# Editing a minibinder against a DUF5606 protein

The surface this binder covers on its target, a DUF5606 domain-containing protein from Bacteroidota, combines an extended, highly charged C-terminal stretch, a run of polar and acidic residues, and a small hydrophobic patch. All structures here are models, so every effect on binding is computed rather than measured.

Target sequence: MRIREIVAISGMGGLFKVEGQKVNGLIVTSLAEGWTKFVSNRQNMFSPLDNISIYTDADNVELADLFLDIHAKMAEHPAPDSNADGAALRNWFLAILPTHDQEKVYTSDIKKIIKWYHILNEHGIIDDEIKARAEEEASGNKEVTEEKGSEQ

Starting binder, 91 residues: NEEEEEEEWKYLEREAKEVAKYFEKEARKKGEEITRVKARFFKEGDDLIVQIKFHFRGLRQPASIYVYNDGRIIMFANYKPYSYSLDEFLQ

Folding the sequences together gives this model.
């Protein structure tokens, strides 16, 4: 299961695997509860985790990449409980991403990132993502990035 | 075979470039400023796929387009999913 298959849904807790796409919404499976149902795009907003960026003082960081960094750094910088006070959350996130924009990244966002990391890790999705990226690189499949430098 | 797959990748890359050009043109018409375009090439089962991610200036979250070697296009933009054929998308 890849991070690109995972969405957050407005008004719904937890994370969801996209099972299918219809013209008017998504068929999703709740990772926490295991049910599968149709969720309408008319009444809900979908945030694919692969489409979330974290604000920094420079280029924003993709959340999917950040989860892999959190995973790699977890032994040295263990995540606090998601209900820890704001200072503890902020200090931990500064150790993970020192350049994050502290005015745009709220402690509530940090809580959510911690909760989502644990859900993804417990379902083996972080390990799957690392493996899949390594296989894609080894097969000559590439990542091409083009910076658009004209807007300041 | 490897030669056939390589030709499919070349075809898919060309189609993905056309899709990206079209999306960037339509974004420009709407006054949306794209600051970065990232393309990732991968397989899923028998599918060859290019994911194209578009980053915008300001608070707007990225958009993603998945271009499949069979001509399917799936887009996530503005918190909504969209599905197209290649011909429909380039209309």
């Amino acid at each position: 299961m890849r991070i690109r298959e995972i969405v957050a849904i407005s008004g719904m807790g937890g994370l969801f695997k996209v099972e299918g796409q219809k013209v008017n919404g998504l068929i999703v499976t709740s990772l926490a509860e295991g049910w599968t149902k149709f969720v309408s795009n008319r009444q809900n907003m979908f945030s694919p985790l692969d489409n979330i960026s974290i604000y920094t003082d420079a280029d924003n960081v993709e959340l999917a990449d950040l989860f892999l960094d959190i995973h790699a750094k977890m032994a040295e910088h263990p995540a606090p409980d998601s209900n820890a006070d704001g200072a503890a959350l902020r200090n931990w996130f500064l150790a993970i991403l020192p350049t994050h924009d502290q005015e745009k990244v709220y402690t509530s966002d940090i809580k959510k990132i911690i909760k989502w990391y644990h859900i993804l890790n417990e379902h083996g999705i972080i390990d799957d993502e690392i493996k899949a990226r390594a296989e894609e690189e080894a097969s000559g499949n590439k990542e091409v990035t083009e910076e658009k430098g004209s807007e300041q | 075979n490897e030669e056939e797959e390589e030709e499919e990748w070349k075809y898919l890359e060309r189609e993905a470039k056309e899709v990206a050009k079209y999306f960037e043109k339509e974004a420009r018409k709407k006054g949306e400023e794209i600051t970065r375009v990232k393309a990732r090439f991968f397989k899923e089962g028998d599918d060859l796929i290019v994911q194209i991610k578009f980053h915008f200036r300001g608070l707007r979250q990225p958009a993603s387009i998945y271009v499949y070697n069979d001509g399917r296009i799936i887009m996530f933009a503005n918190y909504k999913p969209y599905s197209y054929s290649l011909d429909e998308f380039l209309q």

Every edit is in the binder. Each design is made from and compared with the current lead, initially the starting binder.

## 1. Phe42Lys + Ala63Gln

This pair is predicted to be harmful. In the lead, binder Phe42 rests against target Arg4 and Glu136, while binder Ala63 grazes target Asn51. The variant cannot be placed reliably, but trading an aromatic ring for a positive charge beside an arginine may be costly.

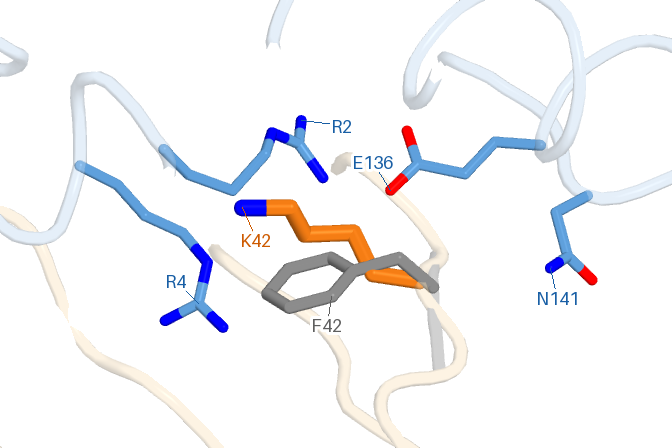
Phe42Lys, laid onto the earlier pose near target Arg2, Arg4, Glu136 and Asn141, with the old side chain gray, the new one orange and target residues blue. Throughout, dashed lines are the polar contacts of just the one model drawn; the discussion ignores those that don't recur across predictions.

## 2. Lys53Arg

Lys53Arg is expected to reduce affinity. The binder's lysine forms salt bridges with target Asp50 and Glu62 and hydrogen-bonds to the Asp50 backbone. Arginine keeps the charge yet yields no dependable model, suggesting that its broad guanidinium group fits this site less well than a compact amine.

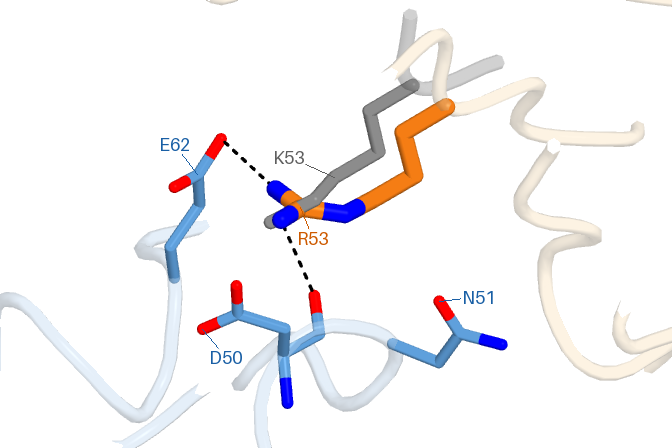
Lys53Arg with target Asp50, Asn51 and Glu62.

## 3. Ile34Glu + Pro81Leu

Predicted binding is weaker with these edits. Binder Ile34 only brushes target Lys148, whereas binder Pro81 nestles among target Gln21, Leu26, Asn41 and Phe46. Leucine may crowd that site, although the variant's placement is uncertain and either edit could be responsible.

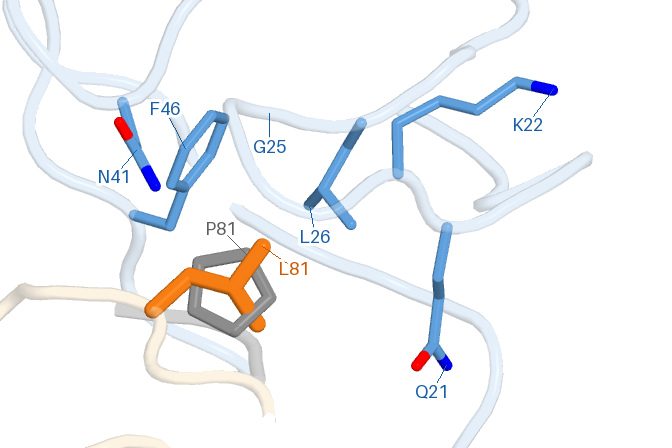
Pro81Leu with target Gln21, Lys22, Gly25, Leu26, Asn41 and Phe46.

## 4. Tyr79Gly + Pro81Ala

This design is predicted to bind far better and becomes the current lead. Binder Gly79 gives up the tyrosine's packing on target Met45 and Phe46 but keeps the backbone hydrogen bond to Phe46. Binder Ala81 still touches target Leu26 and Phe46 and adds a backbone hydrogen bond to target Asn41, plausibly because alanine has the amide hydrogen that proline lacks.

Elsewhere, binder Arg36 gains salt bridges to target Asp59 and Glu147, while binder Tyr82 and Ser83 lose hydrogen bonds to target Gln21. Smaller side chains may let the backbones settle together, but neither edit is tested alone.

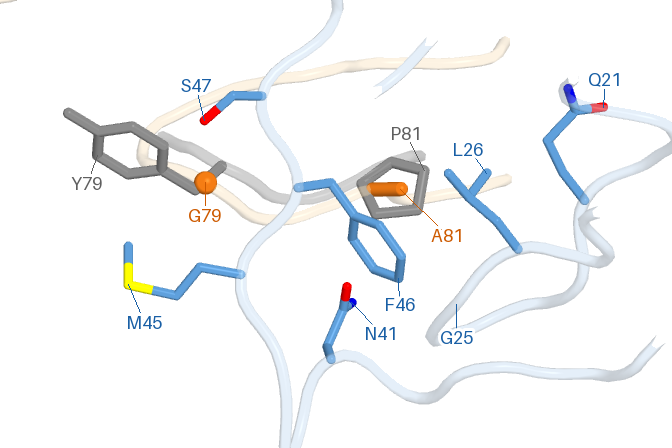
Tyr79Gly + Pro81Ala with target Gln21, Gly25, Leu26, Asn41, Met45, Phe46 and Ser47.

## 5. Val37Tyr + Asn78Val

The combination is predicted to be strongly deleterious. Binder Val37 pairs its backbone with target Glu146, and binder Asn78 lies at the edge of target Met45. No convincing complex emerges; replacing a compact strand-favoring valine with a large ring may disturb the pairing.

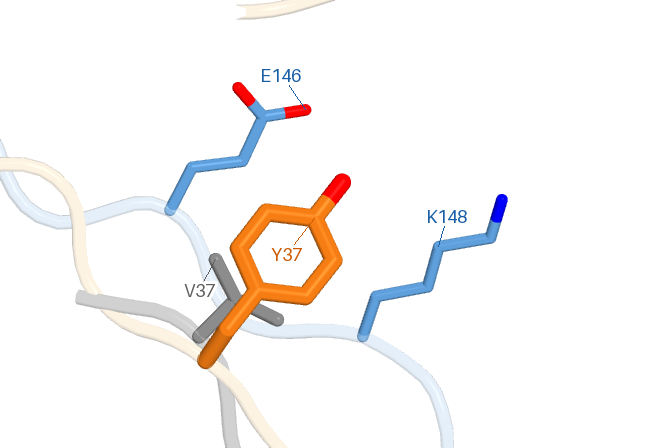
Val37Tyr with target Glu146 and Lys148.

## 6. Lys38Gly + Arg40Gly

Predicted binding is much weaker with two glycines. Binder Lys38 forms salt bridges with target Glu62 and Glu143, and binder Arg40 leans on Glu143. The variant's arrangement is unresolved, but glycine removes both side chains and probably loosens the binder's first strand.

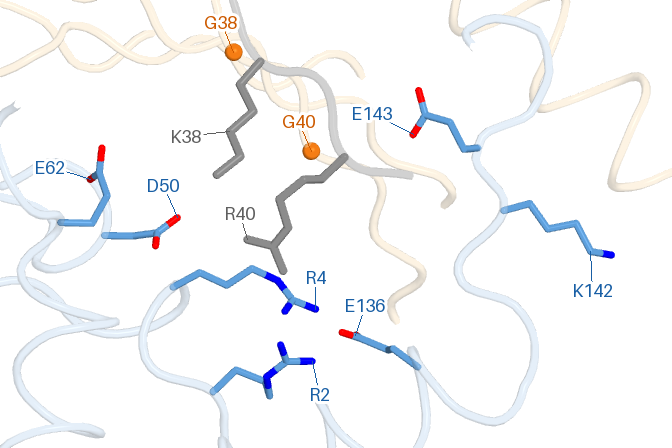
Lys38Gly + Arg40Gly with target Arg2, Arg4, Asp50, Glu62, Glu136, Lys142 and Glu143.

## 7. Glu13Gln + Ile34Leu

These edits are expected to reduce affinity. Neutralizing binder Glu13 removes its salt bridge with target Lys142, while binder residue 34 stays marginal to target Lys148. Binder Arg36 also loses its bridge to target Asp59, so lost charge pairing is a plausible cause.

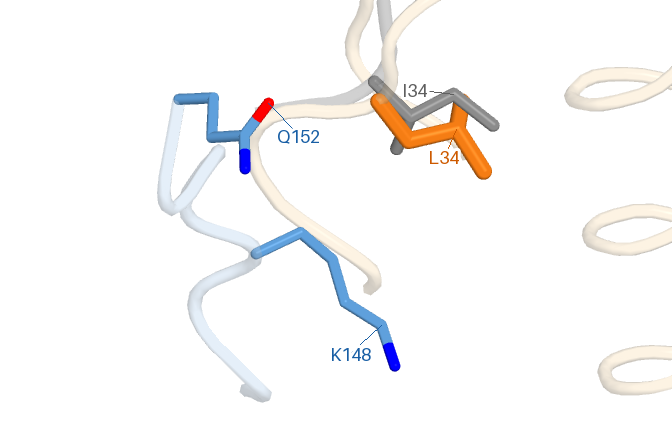
Ile34Leu with target Lys148 and Gln152.

## 8. Ala63Ser + Ser83Thr

This pair is predicted to be helpful and is carried forward. Binder residue 63 still skims target Asn51, and binder Thr83 keeps the serine's hydrogen bond to the backbone of target Lys22. Threonine generally suits strands, but the contacts do not explain the gain.

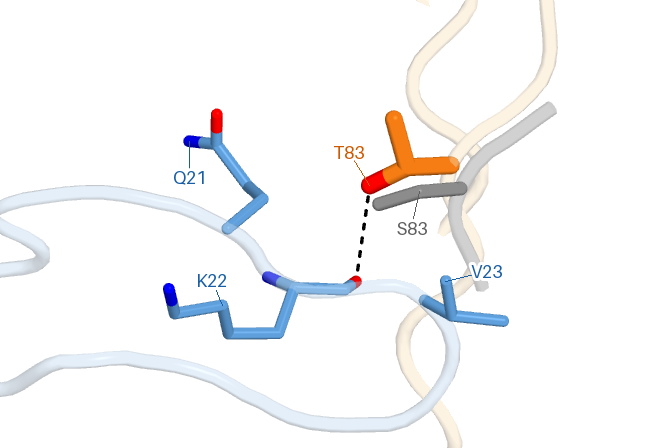
Ser83Thr with target Gln21, Lys22 and Val23.

## 9. Thr35Ile + Arg40Lys

Together these edits are expected to enhance affinity, giving a new lead. Binder Ile35 preserves the backbone pairing with target Lys148. Binder Lys40 still lies against target Glu143 but no longer sits close to target Arg2 and Arg4, which may ease repulsion. Binder Thr83 gains a backbone hydrogen bond with target Val23, although binder Lys38 loses its bridge to Glu143.

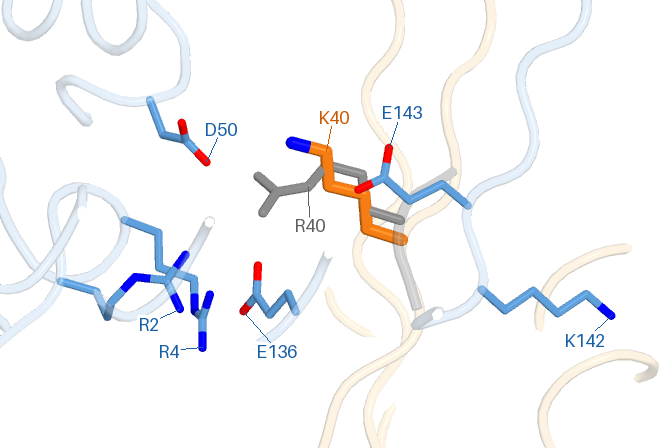
Arg40Lys with target Arg2, Arg4, Asp50, Glu136, Lys142 and Glu143.

## 10. Tyr82Lys

Tyr82Lys is predicted to be beneficial and joins the current lead. Both side chains make only glancing contact with target Val23, Asn24 and Asn41. The gain belongs to this single edit, but no new contact accounts for it.

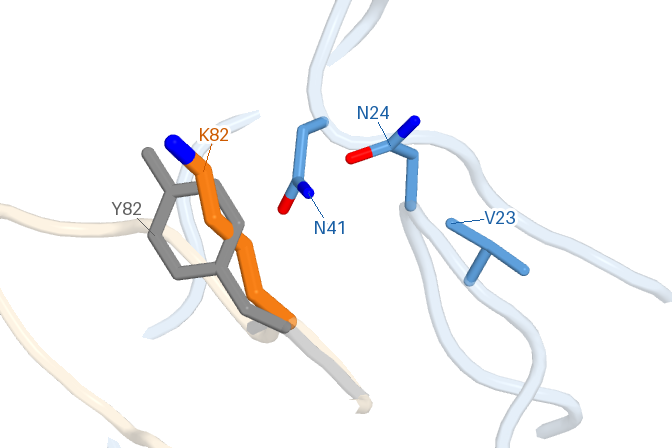
Tyr82Lys with target Val23, Asn24 and Asn41.

## 11. Val37Tyr + Ala39Gly + Glu44Asp + Gln61Met

This design is predicted to bind far worse. In the lead, binder Val37 and Ala39 pair with the backbone of target Glu146 and Val144. Binder Glu44 bridges to target Arg4, and binder Gln61 hydrogen-bonds to target Ser53 and Tyr55. The variant has no reliable binding mode. Val37Tyr again accompanies a large loss, though never in isolation.

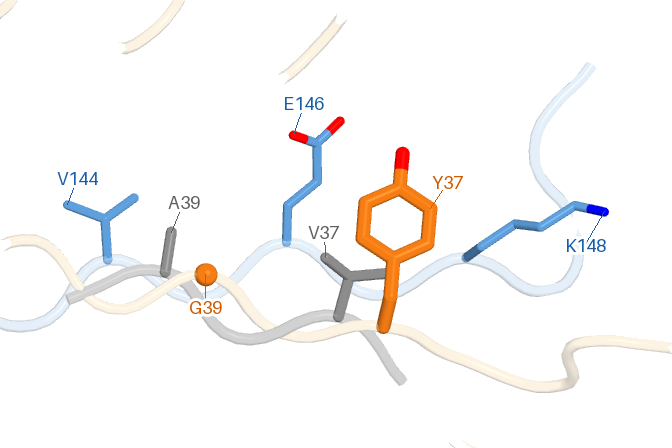
Val37Tyr + Ala39Gly with target Val144, Glu146 and Lys148.

## 12. Ile35Leu + Lys38Glu

The pair is predicted to be very harmful. Binder Leu35 retains the backbone bond to target Lys148, but binder Glu38 turns a salt bridge with target Glu62 into a close approach of negative charges. Binder Arg36 also loses target Glu147, and binder Gln61 loses target Ser53. The charge reversal is the likelier cause.

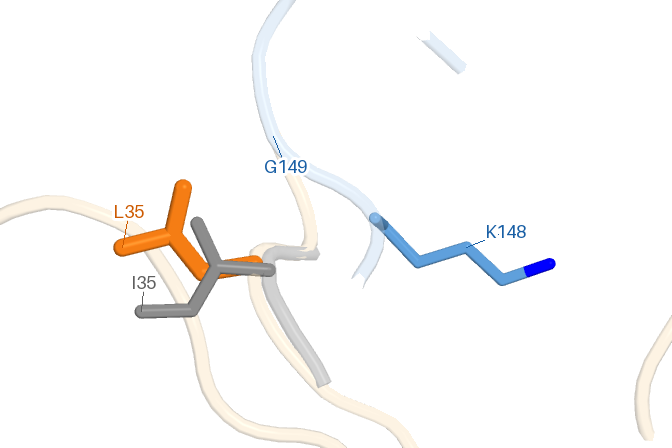
Ile35Leu with target Lys148 and Gly149.

## 13. Arg57Leu + Gln61Asn

These edits are expected to reduce affinity. Binder residue 57 loses its light touch on target Gly149. The shorter binder Asn61 keeps the hydrogen bond to target Ser53 and meets target Asn51 and Ile52, but no longer bonds to target Tyr55. Binder Leu59 also leaves Tyr55, and new packing by binder Arg60 apparently does not compensate.

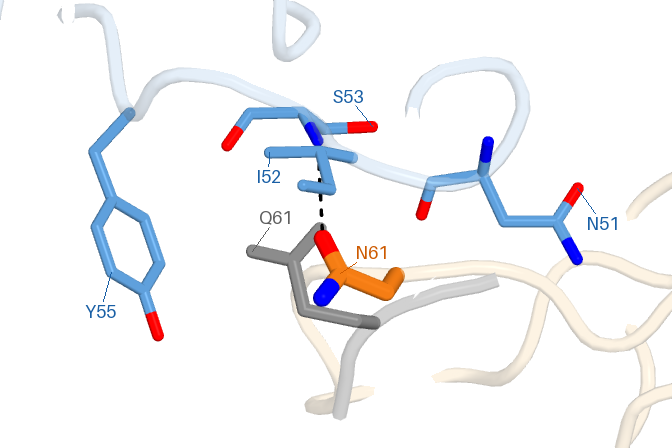
Gln61Asn with target Asn51, Ile52, Ser53 and Tyr55.

## 14. Glu33Asp + Gln61Ile + Pro62Ala + Ile74Leu

Predicted binding is stronger, and all four edits are kept. Binder Ile61 exchanges the glutamine's hydrogen bonds for hydrophobic contact with target Ile52. Binder Ala62 gains a backbone hydrogen bond with target Asn51, and binder Gly58 replaces Leu59 in bonding to target Tyr55.

Binder residue 33 still has no lasting contact, and binder residue 74 stays against target Gln21. The reorganized loop is a plausible source of the gain, but no single edit can be credited.

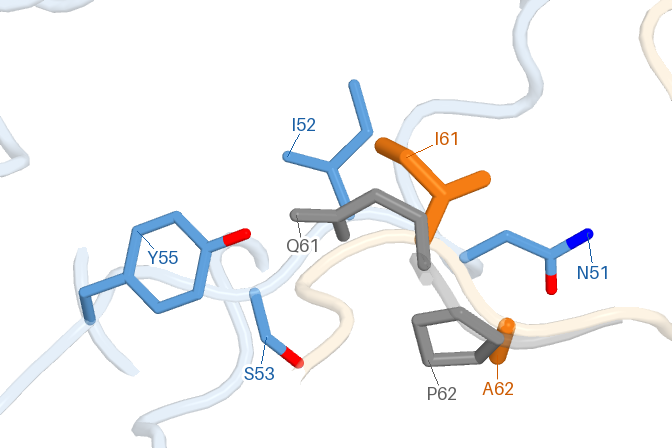
Gln61Ile + Pro62Ala with target Asn51, Ile52, Ser53 and Tyr55.

## 15. Glu24Trp + Phe41His

This design is predicted to bind worse. Binder Trp24 lies against target Lys148 but cannot reproduce the glutamate's salt bridge. Binder His41 loses the phenylalanine's packing and backbone bond with target Lys142, and binder Glu13 loses that lysine too. The grip on the C-terminal stretch appears to loosen at both ends.

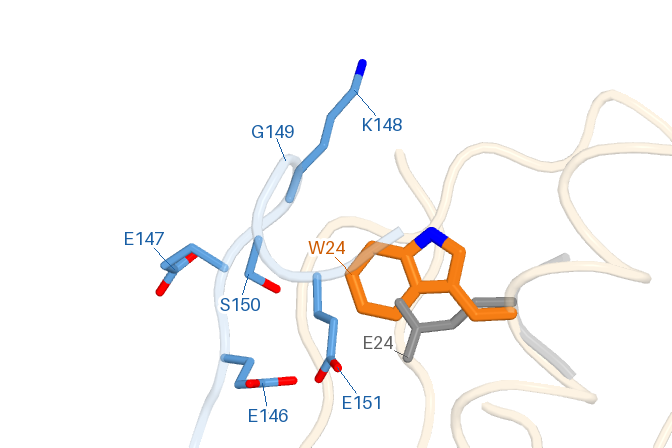
Glu24Trp with target Glu146, Glu147, Lys148, Gly149, Ser150 and Glu151.

## What the predictions favor

Design 14 is the best overall. It combines the edits of designs 4, 8, 9, 10 and 14, and is predicted to bind far better than the starting binder.

Final binder: NEEEEEEEWKYLEREAKEVAKYFEKEARKKGEDIIRVKAKFFKEGDDLIVQIKFHFRGLRIASSIYVYNDGRILMFANGKAKTYSLDEFLQ

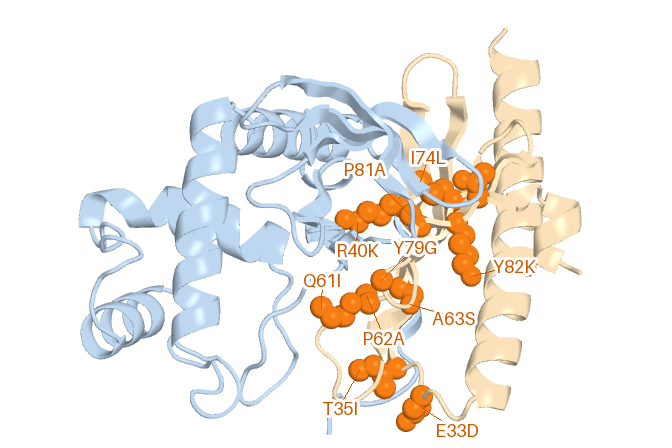
The final complex, with the target pale blue, the binder pale orange and side chains that differ from the start as orange spheres.

The predictions favor backbone pairing supported by complementary charges. Binder Ile35, Val37, Ala39 and Phe41 run along target Lys142 to Gly149, while binder Glu13 and Glu24 hold the target's lysines there. The binder needs positive side chains at 36, 38 and 53 to meet target acids, including Asp50, Asp59 and Glu62, with lysine preferred to arginine at 53.

At the patch around target Leu26 and Phe46, the models favor small binder residues, Gly79 and Ala81, beside the aromatic Phe76. Near target Asn51 and Ile52, they favor hydrophobic binder Ile61 next to Ala62. Both favored alanines replace prolines and add backbone hydrogen bonds.

Although most evidence comes from combined edits, the predictions argue against glycine in the binder's first strand, bulky replacements at 37 or 81, an acid at 38, and removing the acids at 13 and 24 or the phenylalanines at 41 and 42.